The target is a glutaredoxin domain-containing protein from Verrucomicrobiota: MKVYLYEKCGTCRKALKWLDERGIAYEAIPIRETPPNKSILKKMLQAKDGQRKKLFNTSSKDYRDPEVKDRLPLLTDDEAVALLASRGNLIKRPFVLDGEVALVGFKEDEWKAALGK

The starting binder is a nanobody, numbered sequentially along its chain: QVQLVESGGALVQPGGSLRLSCAASGFTLSNSFSSWYRQAPGKEREWVAAIFVSNGIISYEDSVKGRFTISRDDARNTVYLQMNSLKPEDTAVYYCARAQKRKDQASRYWGQGTQVTVSS

The two are predicted to dock like this:
Amino acid sequence: MKVYLYEKCGTCRKALKWLDERGIAYEAIPIRETPPNKSILKKMLQAKDGQRKKLFNTSSKDYRDPEVKDRLPLLTDDEAVALLASRGNLIKRPFVLDGEVALVGFKEDEWKAALGK
Amino acid sequence: QVQLVESGGALVQPGGSLRLSCAASGFTLSNSFSSWYRQAPGKEREWVAAIFVSNGIISYEDSVKGRFTISRDDARNTVYLQMNSLKPEDTAVYYCARAQKRKDQASRYWGQGTQVTVSS
């Protein structure tokens, strides 16, 4: 299972600890250097019922740029996905897309339900 | 009135180059998000490239990355798409699009399109 994450992110560390405690194998991918590609981001957007804001790291400096924050409703899905793919810091982490598993951010109830552990 | 006009479409051989232009009137590019789309015969319109005005972010569809370059000229109120190493699969009608917010109104505008044909 591939997990796109930033190792210095507290939420990412919580998610990895949760996986380790359950013996769930994963491959950590540095989200800033190797962001999910456009195809992966499109699939995640569909899994989140087209709710673009769920994919954005809203606490980041890059998100607080008015070109992103105030203009997100003006973009098409393709444009929003292109923006996310161009700046890994904009993407909410940890990020997991593996079969039917579609997880963005860490919430224990969501991770338990998706991974069945 | 706001108007976008594409130009520069032509018939070219494989490996050739074209530069498309998207001239805007009735609004200023400096406060807008600009993008290029294309629609091949029998296919859905697909996103090609985008330029985000204030933060300098540029993004490309994977199949054109390294061959196409989007740019802007604020003085001429124009966005360009430089297309190099053209392939038959690049044959399409190319559309420019602009999204902007004026006062409290959000708007999205499309040009009429320009035909690019890549054929031997």

All structures and binding effects here are computed, not measured.

Is the F52L, S54Y variant a predicted downgrade from the starting nanobody? Yes, a downgrade. In the binder's CDR2, F52 rests against target L75 and L83, and S54 hydrogen-bonds to target E67. The variant cannot be placed reliably, so either mutation could be responsible.

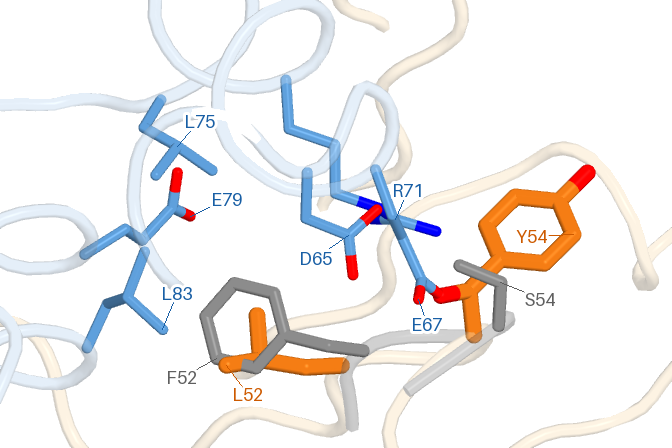
F52L and S54Y near target E67, L75 and L83, with old side chains gray, new ones orange and target residues blue. Only one of the repeated predictions is pictured each time, with dashes for its possible hydrogen bonds; the discussion ignores those that don't recur across predictions.

Is the S32E, F33L, S35R variant a weaker or stronger partner? Much weaker, by prediction. In the original CDR1, S32 grazes target R71, F33 lies against target L75 and E79, and S35 hydrogen-bonds to E79. No dependable pose emerges; arginine may be too large for the serine's place, but the mutations cannot be separated.

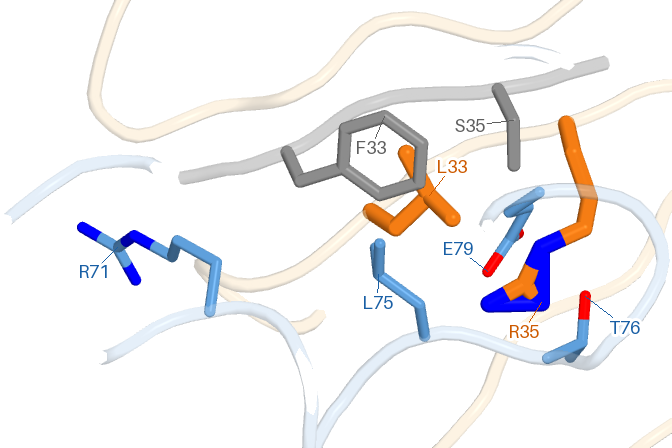
F33L and S35R with target R71, L75, T76 and E79.

Briefly: Q100W and binding? No predicted effect, so the start remains the running best. Glutamine and tryptophan at this CDR3 position both merely brush target L74, which suggests that the extra bulk finds little to cover.

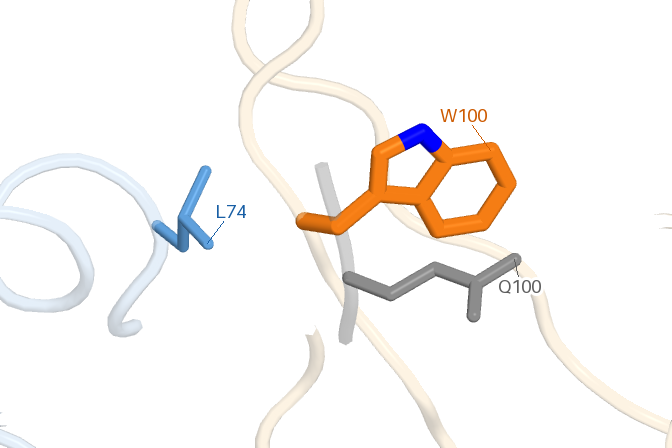
Q100W beside target L74.

What does I57Q do to the interaction? It is predicted to loosen it greatly. I57 in CDR2 sits against target L83 and R87, and the variant has no trustworthy pose. A polar amide is probably a poor substitute for that hydrocarbon contact.

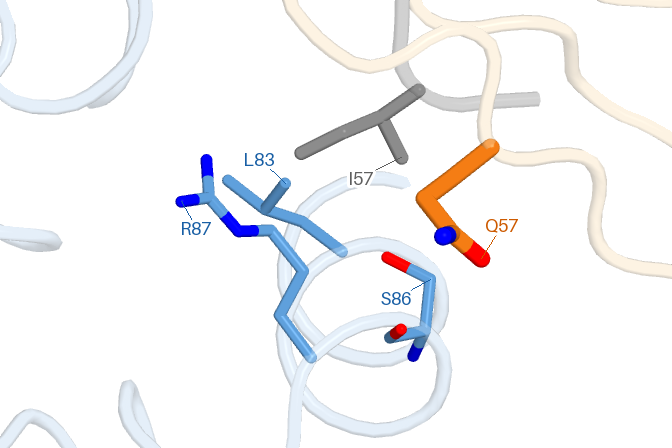
I57Q with target L83, S86 and R87.

Should we expect N55L to leave binding intact, or change it? Change it, much for the better in the prediction, making this the running best. In CDR2, N55 only skims target D65 and E67, whereas leucine packs against target D65 and V68 and makes a backbone hydrogen bond to target R87. Binder F33, V53 and S54 gain contacts while I57 and S59 lose some. Covering the nonpolar V68 plausibly contributes.

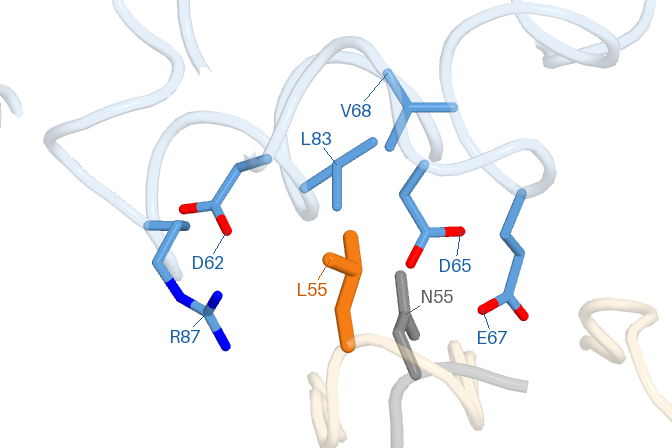
N55L with target D65, E67, V68 and R87.

Should adding A99I and Q100M be considered a downgrade? No, a predicted upgrade, and both join N55L in the running best. In CDR3, A99 touches target L74, while the larger isoleucine also reaches target R71. Position 100 goes from glancing contact to nothing steady, and the recent gains at binder F33, V53 and S54 disappear. Isoleucine looks the likelier contributor, though this trial does not isolate it.

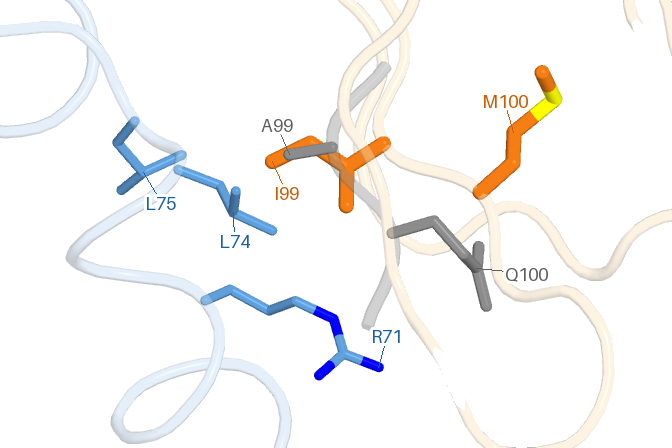
A99I and Q100M with target R71, L74 and L75.

Do S32M and F52V together make a weaker or stronger partner? Far weaker, the prediction suggests. Binder M32 lies against target E67 and R71, which serine only grazes, but position 52 trades target L83 for E67. Losing the ring's hydrophobic contact may outweigh anything methionine adds.

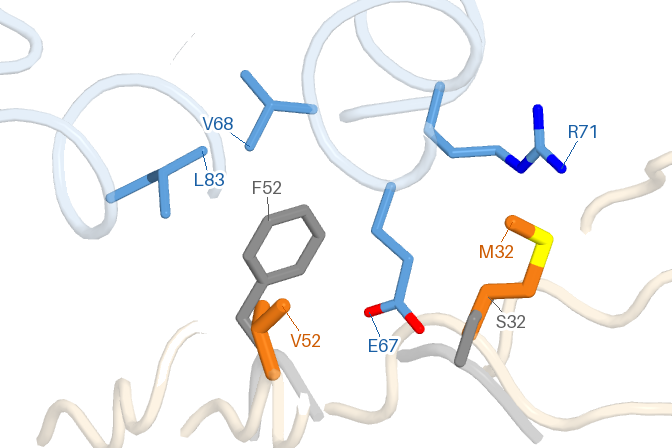
S32M and F52V with target E67, V68, R71 and L83.

Briefly: I99K and binding? It severely impairs predicted binding. Lysine keeps isoleucine's contacts with target R71 and L74 but brings a positive charge close to that arginine. Repulsion is the likely cost, despite new contacts from binder S54 and L55 to target D65.

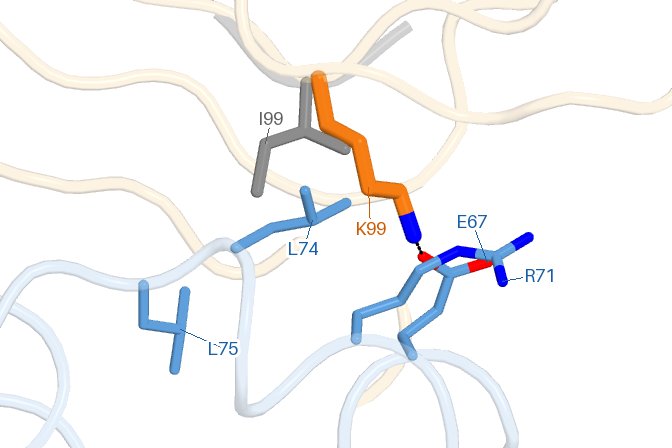
I99K with target R71, L74 and L75.

What does A106P do to the interaction? Nothing notable; the modelled interaction holds, and the mutation is not kept. Proline in CDR3 settles against target L74, where alanine only brushes L74 and R71, but this closer contact brings no evident benefit.

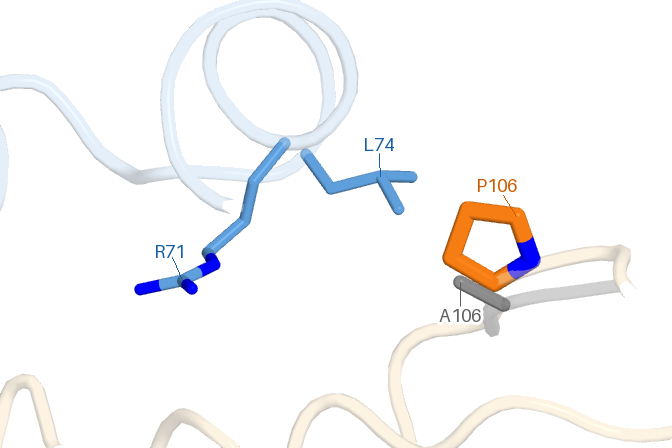
A106P with target R71 and L74.

Should we expect F33A with S59I to leave binding intact, or change it? Change it, for the worse by prediction. In CDR2, I59 meets target A82 and L83, improving on serine's marginal contact. However, position 33 exchanges target L75 and E79 for R71, and binder S35 and Y37 lose hydrogen bonds to target E79 and T76, respectively. Those losses may dominate.

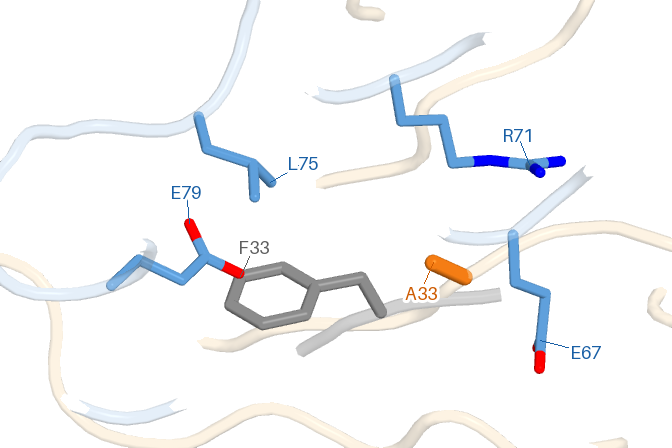
F33A with target E67, R71, L75 and E79.

Is the V53G, A106P, S107E variant a downgrade from the running best? No, essentially a lateral move in predicted binding, and it is not carried forward. Binder position 53 in CDR2 still lacks steady contact, and 107 in CDR3 still skims target L74. Proline gains packing against target D70 and L74, and binder S35 against target E79, to no apparent advantage.

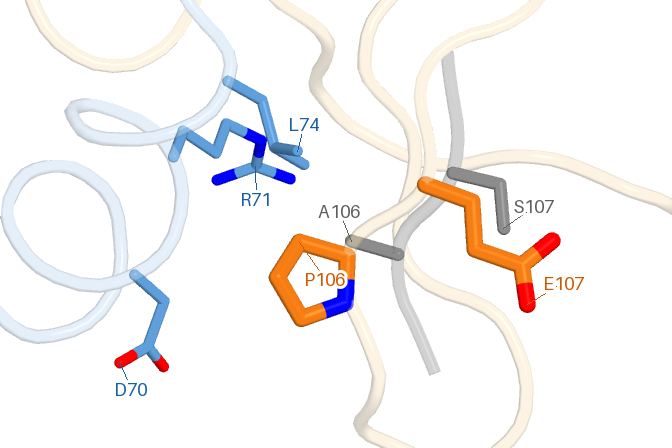
A106P and S107E with target D70, R71 and L74.

Is the V53S, I58K, S107E variant a weaker or stronger partner? Stronger, by prediction, and all three mutations enter the running best. Binder position 53 still has no lasting contact, K58 in CDR2 newly grazes target S86, and 107 still grazes target L74. Binder S35 gains packing against target E79, while F33 loses target L75. These contacts do not explain the gain.

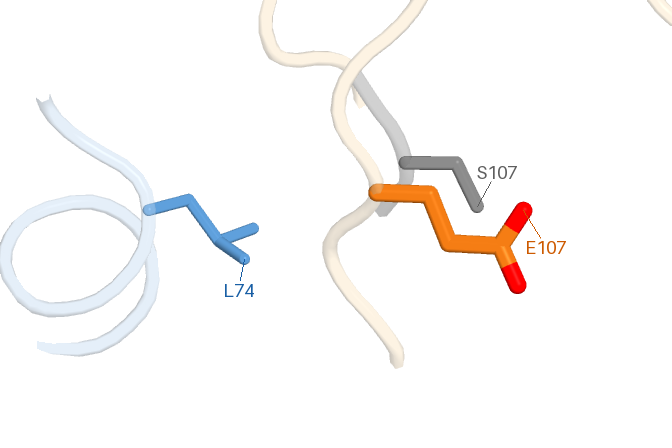
S107E beside target L74.

Briefly: S35R with F52K, and binding? They greatly impair predicted binding. Binder S35 hydrogen-bonds to target E79 and F52 covers target L83; with long, positive side chains at both positions, no reliable pose remains. Crowding or lost hydrophobic contact could be responsible.

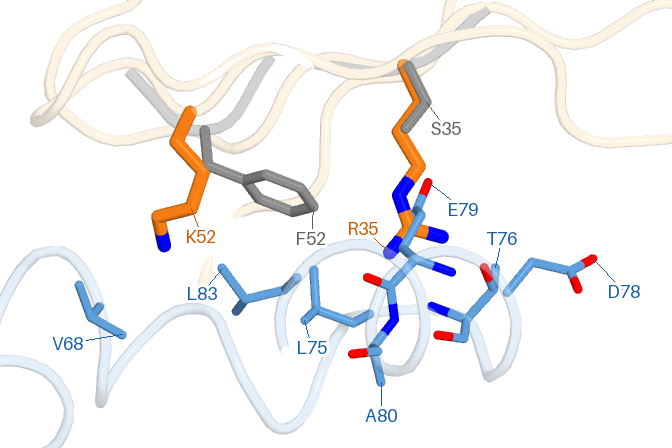
F52K and S35R, with the variant laid onto the earlier design's pose, near target L75, E79 and L83.

What does I57T do to the interaction? It loosens the modelled interaction. Binder I57 rests on target S86 and R87; threonine keeps S86 and hydrogen-bonds to it, but gives up R87, and CDR1 contacts shift. As with glutamine, a polar group seems a poor trade for nonpolar surface.

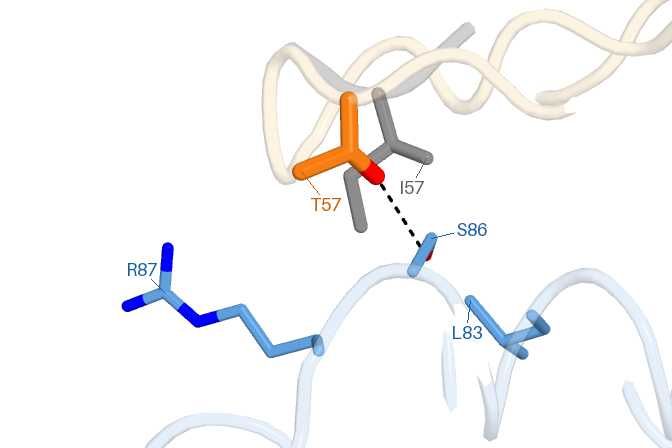
I57T with target L83, S86 and R87.

Should we expect L55E to leave binding intact, or change it? Change it, much for the worse in the prediction. Binder L55 lies against target D62 and V68, with a backbone hydrogen bond to target R87. Glutamate replaces these with a salt bridge to R87, and binder I57, I99 and K101 also lose contacts. The charge pair apparently cannot make up for leucine's fit.

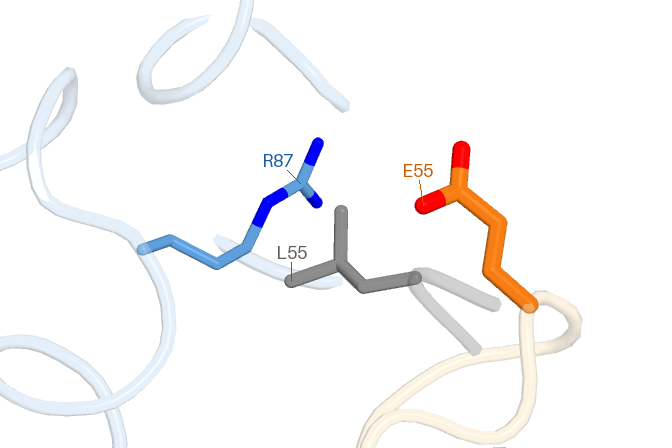
L55E beside target R87, with the old binder laid onto the new pose.

Should the L55Y, M100W, A106Y variant be considered a downgrade? Yes, a large predicted downgrade. Binder Y106 makes fuller contact with target D70 and R71 than alanine does, but W100 loses methionine's slight touch on R71, and Y55 holds none of leucine's contacts. The loss at 55 is a plausible cause, though it is not isolated here.

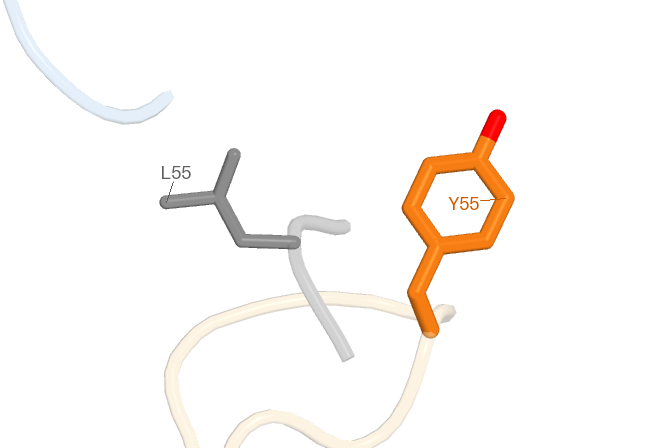
L55Y, with the old binder laid onto the new pose and no target residue close enough to draw.

Is the F33Y variant a weaker or stronger partner? Weaker, the prediction indicates. The binder's ring moves from target V68 and R71 to L75 and E79, hydrogen-bonding to E79. Binder S30 gains hydrogen bonds, while N31, S35 and W47 each lose a contact. The hydroxyl may draw the interface into a less favorable arrangement.

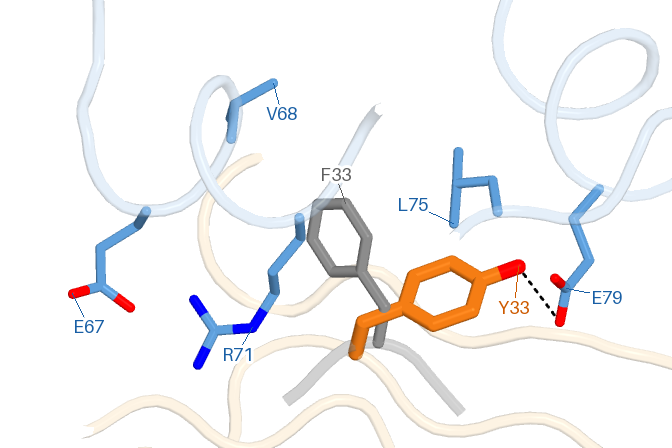
F33Y with target V68, R71, L75 and E79.

The best design overall carries V53S, N55L, I58K, A99I, Q100M and S107E, and is predicted to bind far better than the start: QVQLVESGGALVQPGGSLRLSCAASGFTLSNSFSSWYRQAPGKEREWVAAIFSSLGIKSYEDSVKGRFTISRDDARNTVYLQMNSLKPEDTAVYYCARIMKRKDQAERYWGQGTQVTVSS

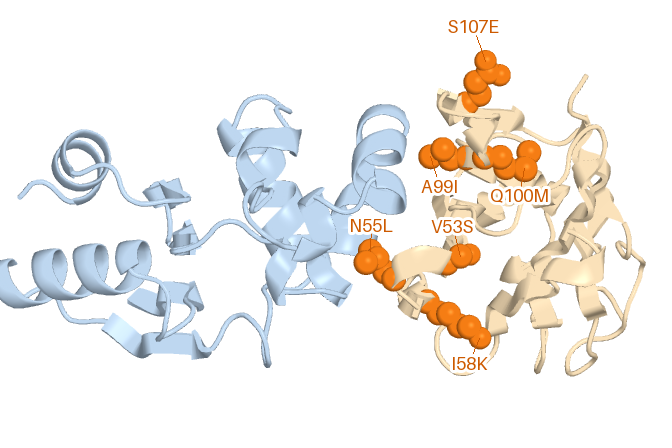
The final complex, with the target pale blue, the binder pale orange and side chains that differ from the start as orange spheres.

The predictions favor medium-sized aliphatic side chains at three binder positions: L55 against target D62 and V68, I57 against target S86 and R87, and I99 against target R71, L74 and L75. They also favor keeping binder F33 over target V68 and R71, and probably F52 over target L83, although F52 is never mutated alone.

Around these, the modelled interface uses binder S35, Y37 and R108 to engage target E79, and binder K101 to pair with target E67 and D70. In the framework, binder W47 covers target K38, D78 and A82, and the binder's own D62 forms a salt bridge with K38. Of these, only S35 is mutated, and both variants with arginine there fare much worse, each alongside other mutations.

The predictions argue against positive charge at binder position 99, polar replacements at 57, glutamate at 55 and tyrosine at 33. Against this target, they favor preserving snug nonpolar contacts over trading them for a new hydrogen bond or salt bridge.